Reshaping a minibinder against an Aerococcus response regulator

The starting design is a 64-residue minibinder with two helices, set against a response regulator transcription factor from Aerococcus.

Target: MRIIFLEDSIYQQAYLKKLSIKLGERFSIREKNIVITSKVEEVIDCAKHHIGRTLFFLDLEIYDDPMYGYKVAREIRKFDIFSNIVIITSHNELMDLAFDYKISAIDFIDKKILRIEDKIFENVAIFQEKLRLNSSSPVLTIDNKFEFFKIPISEIFYIETSHVPHKLHLVGEHQDINFYGKLKNILLVDPLFVQTHKANVVNVANIQQVDKKNRRIIFRNGIETNLISRCYFNQLVESLN

Starting binder: SRDDEDDRRYRRLTDRLQRANDEYYDRDNNRDGDDDDERAIAAARRGYALAARYLLIFLILRAN

In silico complex, binder last:
């Protein structure tokens, strides 16, 4: 995981630097993954390019604007809805405005409390647990010109080509959908996806049975596919040598 | 019996797959862009892919 502190006070940055050493030791986080910066652009760049693995600690007062941290939080949420955002501020009277601006911050820490270190550690522990829980439920994300949706990989049985070029058909526990995509890109999403035919990819973890006589791969709820070829089976066996 | 042996092998293969999944996603969640870290993630991903392929081959051969 990565931790970013947005703080423009040199004195506060020195305190956070000492704290970052303790954080790294306690939570097994590499020091380079704990960033302390005064530059809002670095925080926003991380939100754009470091999907779902950052814990943000934001000071509200940046550039002498006591509300600037809320603007940063809203900007982060345009690109990263997974991360936790924690507000650290000397302006606890501004906490009610977080509800008015619909900022999805999980905690507000008053800089003036004696227990600020404990509150920071608590929020790191919360986010670390969130990551642990999320690693058991990875998703396939479809994000193109025409469509945006997320599907839990554990629910996907198979994905096949259609007669329409560049269009795929996904069948899962609760899904029977078509979308634009290429099978070769599906294979890159998760190693559970294995190609069984030029036109078909299966999620191996959801296979209940193979019926070789009738060329069927059987999943749950009577869902099955018959797109399994000897060529791809032979290639699969050879690749393990 | 053969059914008991197949059941034990199936459990070992699914356990291997689960451990490989856990290792890959744990490393990916802690990604930092370092070259050594990226090599470790790639190795974990290859191990995860192998575990999935071994399980699929077992399922196909067991159907024989």
């Amino acid at each position: 995981m990565r931790i970013i502190f947005l703080e423009d006070s040199i004195y506060q940055q020195a305190y956070l630097k000492k704290l970052s050493i303790k954080l790294g030791e306690r939570f097994s986080i590499r020091e380079k993954n704990i960033v302390i910066t005064s530059k809002v652009e670095e925080v926003i760049d991380c939100a754009k390019h470091h999907i779902g693995r950052t814990l943000f600690f934001l000071d509200l007062e940046i550039y002498d604007d006591p509300m600037y941290g809320y603007k940063v939080a809203r900007e982060i949420r345009k690109f990263d809805i997974f991360s936790n955002i924690v507000i650290i501020t000397s302006h606890n009277e501004l906490m009610d405005l977080a509800f008015d601006y619909k900022i999805s911050a999980i905690d507000f820490i008053d800089k003036k409390i004696l227990r600020i270190e404990d509150k920071i550690f608590e929020n790191v522990a919360i986010f670390q647990e969130k990551l642990r829980l999320n690693s058991s439920s990875p998703v396939l994300t479809i994000d193109n010109k025409f469509e945006f949706f997320k599907i839990p990989i554990s629910e996907i049985f198979y994905i096949e080509t259609s007669h329409v070029p560049h269009k795929l058909h996904l069948v899962g526990e609760h899904q029977d959908i078509n979308f634009y995509g290429k099978l070769k890109n599906i294979l890159l999403v998760d190693p559970l996806f294995v190609q069984t035919h030029k036109a078909n990819v299966v999620n191996v973890a959801n296979i209940q049975q193979v019926d070789k006589k009738n060329r069927r791969i059987i999943f749950r709820n009577g869902i099955e596919t018959n797109l399994i070829s000897r060529c791809y089976f032979n290639q699969l066996v050879e690749s393990l040598n | 019996s053969r059914d008991d042996e197949d059941d034990r092998r199936y459990r070992r293969l699914t356990d291997r797959l689960q451990r490989a999944n856990d290792e890959y996603y744990d490393r990916d969640n802690n990604r930092d862009g370092d070259d050594d870290d990226e090599r470790a993630i790639a190795a974990a991903r290859r191990g995860y892919a192998l575990a999935a392929r071994y399980l699929l081959i077992f399922l196909i051969l067991r159907a024989n």

The binder's second helix lies along a largely hydrophobic target surface that includes Pro191, Leu192, Val204, Phe233 and Leu240. Its first helix and connecting loop add mostly polar contacts. All structures and binding outcomes here are computational predictions, not measured results. Swapped residues always belong to the binder.

The first design puts asparagine in place of Arg53, which rests on the target's Leu236 and Leu240, and arginine in place of Leu56, which meets the target's Val194, Val204 and Leu236. Adding these swaps is expected to make binding far weaker. No reliable pose emerges, but forcing a charge among hydrophobic side chains is a likely cost.

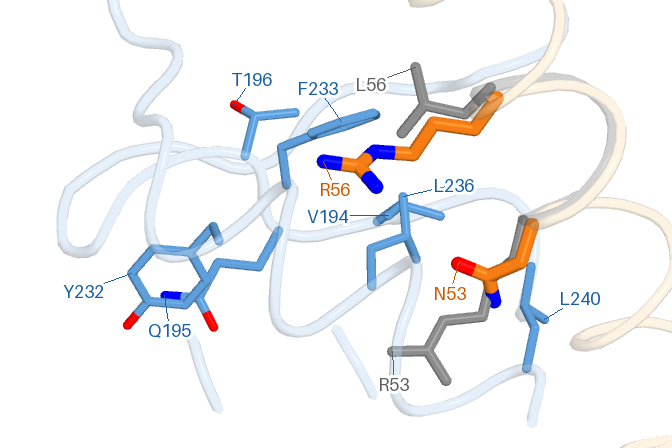
Arg56 and Asn53 overlaid on the earlier pose near the target's Val194, Leu236 and Leu240, with old side chains gray, new ones orange and target residues blue. Throughout, dashed lines are the polar contacts of just the one model drawn; only those that persist from model to model count as bonds in the text.

The second design has aspartate in place of Ala49, which grazes the target's Pro191, and isoleucine in place of Leu55, which contacts the target's Val204. This variant is predicted to bind much worse. Its placement is uncertain; either the acid or isoleucine's branching near the backbone could disturb the fit.

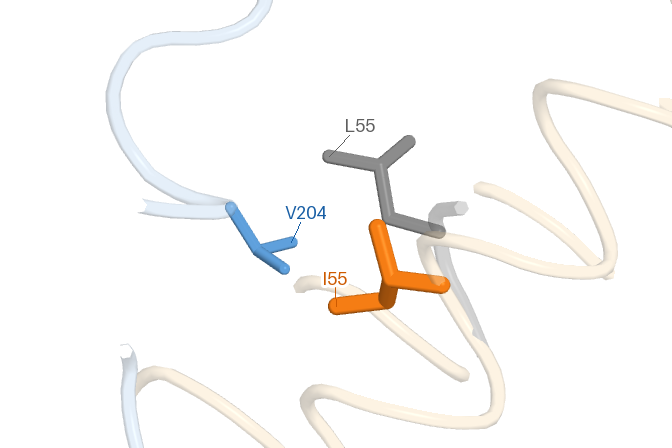
Isoleucine in place of Leu55, beside the target's Val204.

Next come glutamate in place of Arg45 and threonine in place of Arg53. Arg45 hydrogen-bonds to the target's Leu188 backbone and leans on its Pro191, while Arg53 covers its Leu236 and Leu240. In the model, these swaps render the binder far less sticky. With no dependable pose, lost arginine reach is only a plausible explanation.

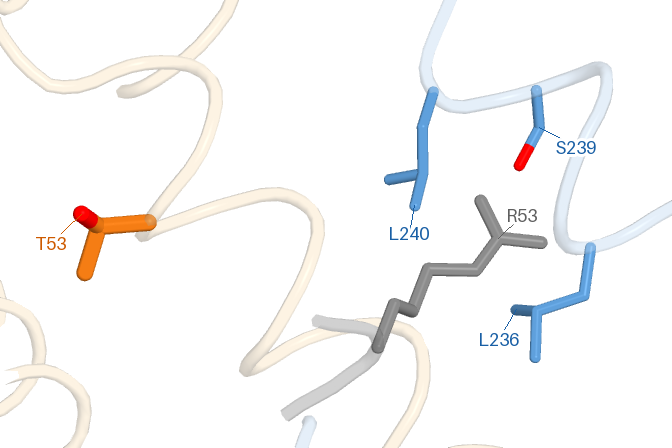
Thr53 overlaid on the earlier pose near the target's Leu236, Ser239 and Leu240.

The fourth design puts valine in place of Ile60, which touches the target's Val210, Ile228 and Phe233, and glycine in place of Ala63, which touches its Val210 and Lys212. When both are introduced, predicted binding improves, and this becomes the current lead. Val60 trades the target's Ile228 for Lys212, while Gly63 only brushes the surface. Smaller residues may let the binder's tip settle more easily.

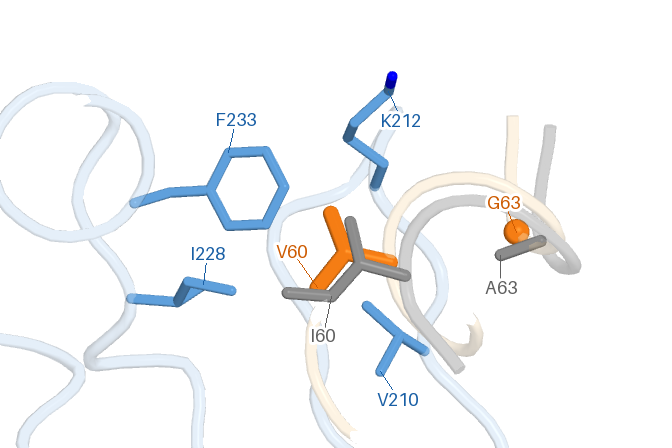
Val60 and Gly63 with the target's Val210, Lys212, Ile228 and Phe233.

The fifth design tries glycine in place of Ala49, beside the target's Pro191, and valine in place of Arg53, which now hydrogen-bonds to that proline's backbone and touches the target's Val194 and Leu236. Were the current lead to take these on, a large loss of binding would be expected. No convincing complex forms. Both replacements favor helices less, and valine cannot supply that hydrogen bond.

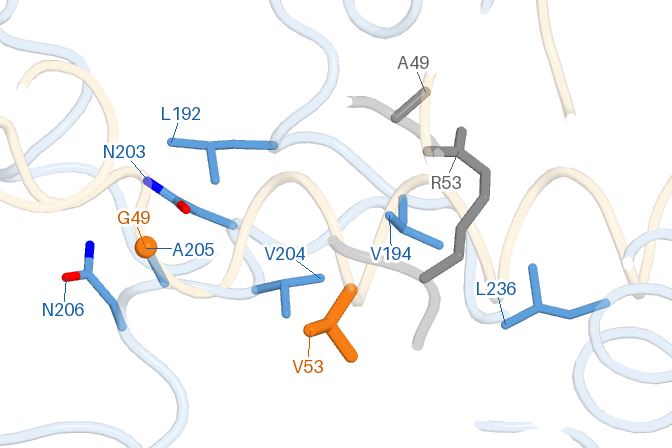
Val53 and Gly49 overlaid on the earlier pose near the target's Leu192, Val194 and Leu236.

The sixth design has methionine in place of Asp32, salt-bridged to the target's Lys32, and asparagine in place of Leu56, nestled among the target's Val194, Val204 and Leu236. Adding them is expected to weaken binding greatly. The pose is unresolved, though a second polar replacement at 56 suggests that this site prefers a hydrophobic group.

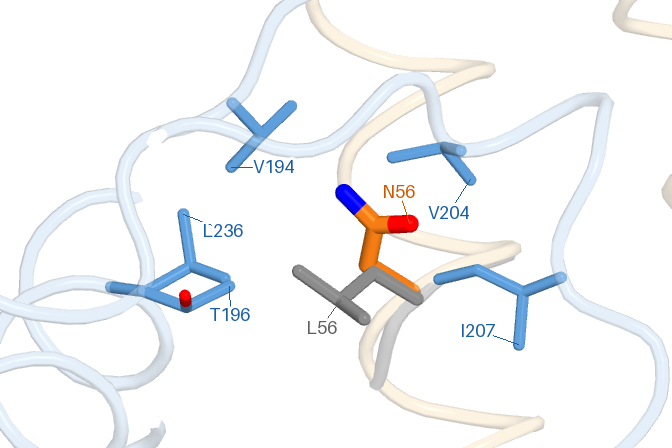
Asn56 overlaid on the earlier pose near the target's Val194, Val204 and Leu236.

The seventh design puts glutamate in place of Arg9, which has no lasting target contact, and tryptophan in place of Arg45, the partner of the target's Leu188 and Pro191. This variant is predicted to bind about equally well, and the current lead stays. Trp45 spreads across the target's Leu188 through Pro191, Glu9 stays clear, and the binder's Arg53 leaves the target's Val194. Broader packing may offset the lost hydrogen bond.

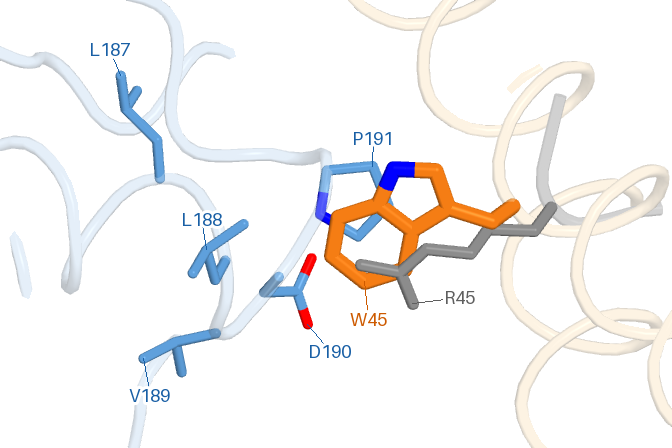
Trp45 with the target's Leu187 through Pro191.

The eighth design has phenylalanine in place of Tyr25 and methionine in place of Leu55. Tyr25 touches the target's Ser135 and Pro138 and hydrogen-bonds to its Asp190; Leu55 sits on its Val204. The pair is predicted to make the binder much less sticky. No firm pose is found, so the missing hydroxyl and the more flexible methionine are both suspects.

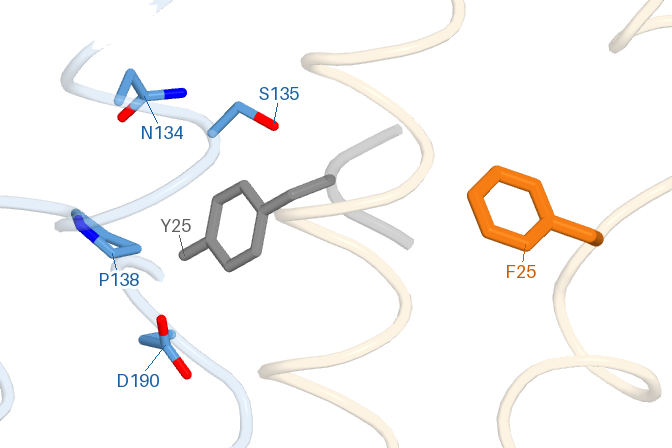
Phe25 overlaid on the earlier pose near the target's Ser135, Pro138 and Asp190.

Next are isoleucine in place of Leu17, which contacts the target's Leu192 and Ala205, and glycine in place of Asp28, salt-bridged to the target's Arg53. When these enter the current lead, modelled binding weakens sharply. There is no trustworthy pose to explain this, although either swap could unsettle the first helix.

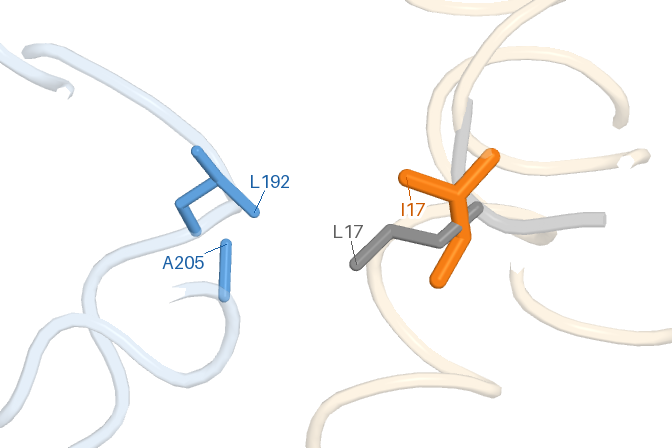
Ile17 overlaid on the earlier pose near the target's Leu192 and Ala205.

The tenth design puts serine in place of Arg45, which reaches the target's Leu188 and Pro191, and tyrosine in place of Leu59, which lies against its Ile207. Were the binder to take these on, the expected result would be a large loss of binding. The model cannot place it confidently. Serine may cover too little, or tyrosine may crowd its site.

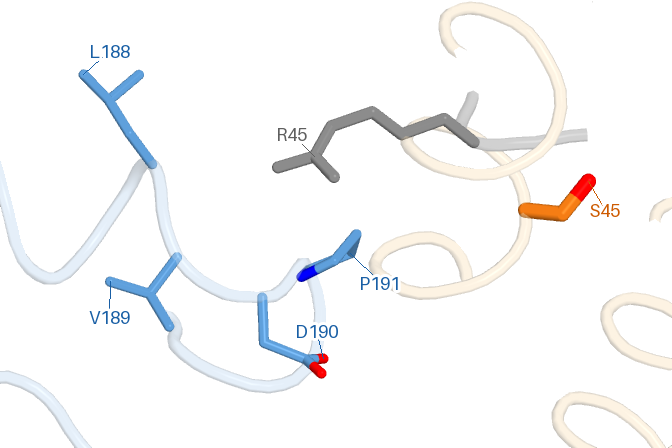
Ser45 overlaid on the earlier pose near the target's Leu188 through Pro191.

The eleventh design has tyrosine in place of Asp28, the partner of the target's Arg53, and tryptophan in place of Arg45, at the target's Leu188 and Pro191. Adding both is expected to make binding tighter, and this becomes the current lead. Tyr28 meets the target's Ile51, Trp45 again covers its Leu188 through Pro191, and the binder's Ala49 closes on that proline. The binder's Arg53 and Val60 lose the target's Val194 and Val210, respectively. Aromatic packing seems to outweigh the lost polar bonds. Trp45 brought no predicted gain alongside Glu9, so Tyr28 may matter, but neither is tested alone.

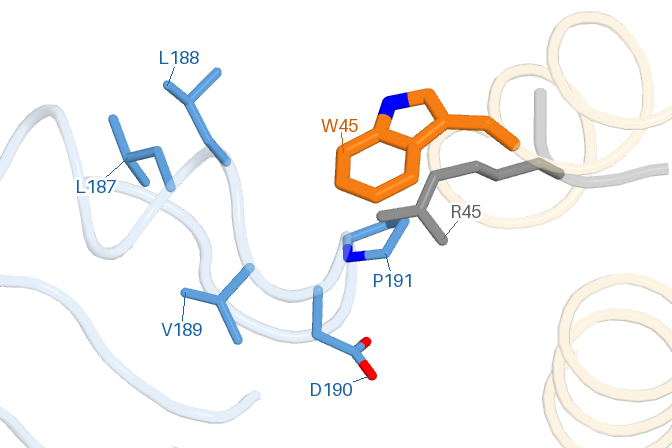
Trp45 beside the target's Leu187, Leu188, Val189, Asp190 and Pro191.

The twelfth design puts valine in place of both Leu17, on the target's Leu192 and Ala205, and Ala52, which skims its Pro191, Leu192, Val194 and Val204. This variant is predicted to bind worse than the current lead. Val52 packs more closely and the binder's Val60 regains the target's Val210, but Val17 hardly reaches the target's Leu192. Shortening 17 may cost more than filling out 52 returns.

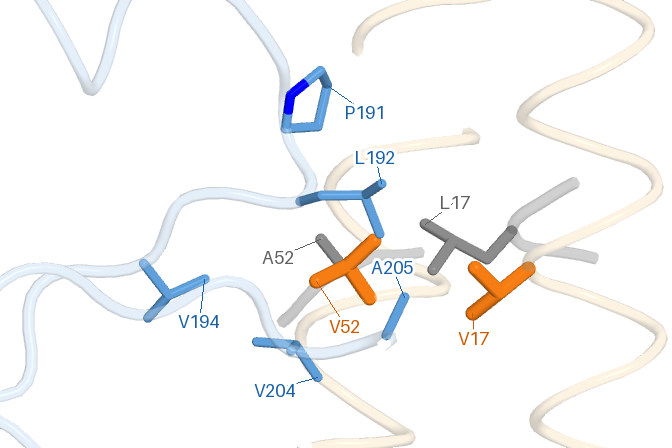
Val52 and Val17 with the target's Pro191, Leu192, Val204 and Ala205.

The thirteenth design has tyrosine in place of Asn29, against the target's Gly52, and arginine in place of Tyr54, against its Leu240. In the model, these render the binder less sticky. Tyr29 hydrogen-bonds to the target's Ser136 and the binder's Val60 recovers the target's Val210, but Arg54 scarcely meets the target's Leu240. The binder's Tyr28 and Ala49 also lose their packing, which may outweigh the gains.

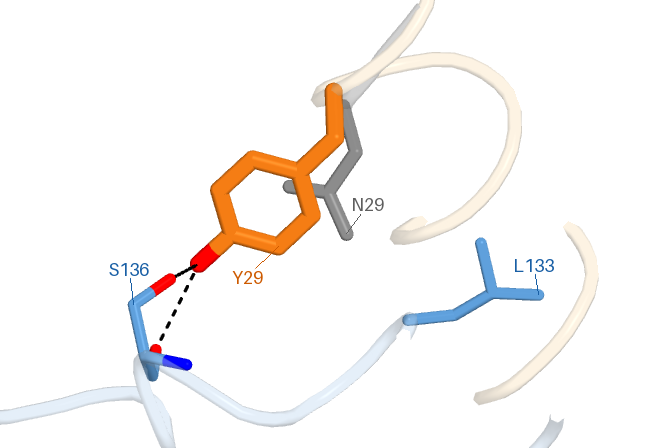
Tyr29 near the target's Leu133 and Ser136, with the old binder overlaid on the new pose.

The fourteenth design pairs tyrosine in place of Asn29, again at the target's Gly52, with glycine in place of Asp34, which lightly touches its Arg30 and Lys32. When these are introduced, predicted binding weakens. Tyr29 stays on the target's Gly52, Gly34 makes no steady contact, and the binder's Val60 regains the target's Val210. These contacts explain little, though Tyr29 is common to this setback and the previous one.

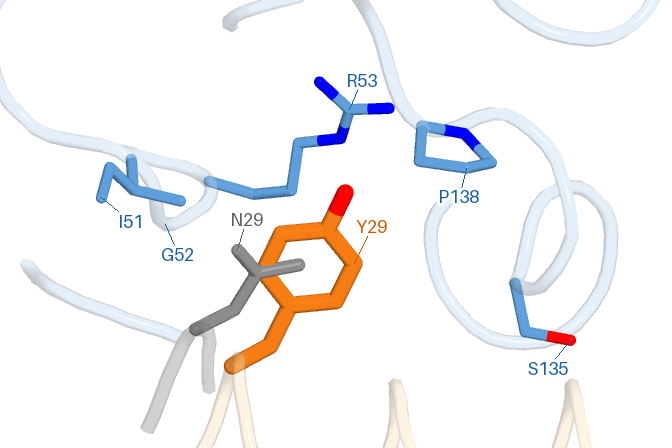
Tyr29 with the target's Ile51, Gly52, Arg53, Ser135 and Pro138.

The fifteenth design puts proline in place of Asp37, salt-bridged to the target's Arg30, and histidine in place of Leu55, on its Val204. Were the current lead to take these on, binding would be expected to fall steeply. No credible pose results. Proline removes a charge pair and may strain the helix, while histidine may fit the hydrophobic site poorly.

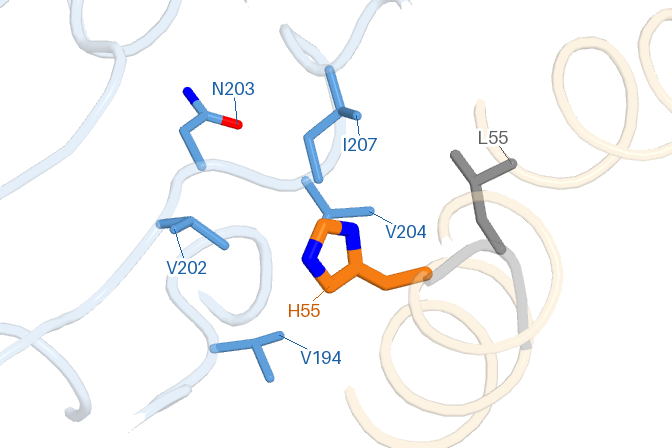
His55 overlaid on the earlier pose near the target's Val194, Val204 and Ile207.

The best design overall is the eleventh, carrying Tyr28, Trp45, Val60 and Gly63. It is predicted to bind better than the start, with a confidently modelled interface.

Final binder: SRDDEDDRRYRRLTDRLQRANDEYYDRYNNRDGDDDDERAIAAAWRGYALAARYLLIFLVLRGN

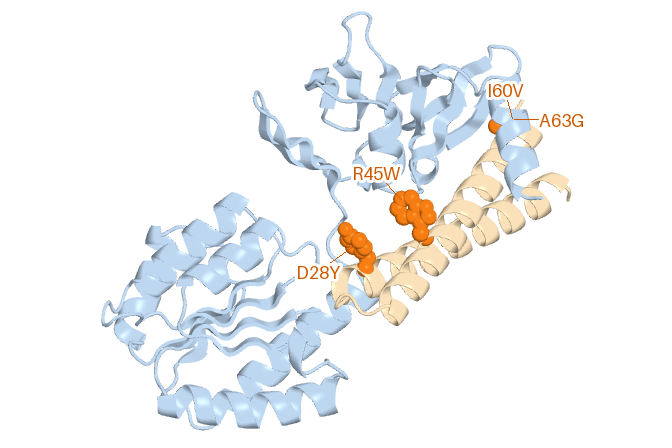
The final complex, with the target pale blue, the binder pale orange and changed side chains as orange spheres.

The predictions favor a hydrophobic second helix, with leucines at binder positions 55, 56 and 59 against the target's Val194, Val204, Ile207 and Leu236. They favor keeping the binder's long Arg53, along with Tyr54 and Ile57, over the target's Leu240, and Leu17 on its Leu192. Small residues at binder positions 60 and 63 suit the tip, and aromatics at 28 and 45 together suit the target's Ile51 and its stretch from Leu188 to Pro191. The binder's Tyr25 and Tyr48 supply hydrogen bonds to the target's Asp190, while its Asp32 and Asp37 meet the target's basic Arg30 and Lys32.

Since every swap comes paired, individual preferences remain inferences. With that caution, the predictions argue against polar residues at binder position 56, shorter ones at 53, tyrosine at 29, and replacing Leu17 or Leu55, even with a similar hydrophobic side chain.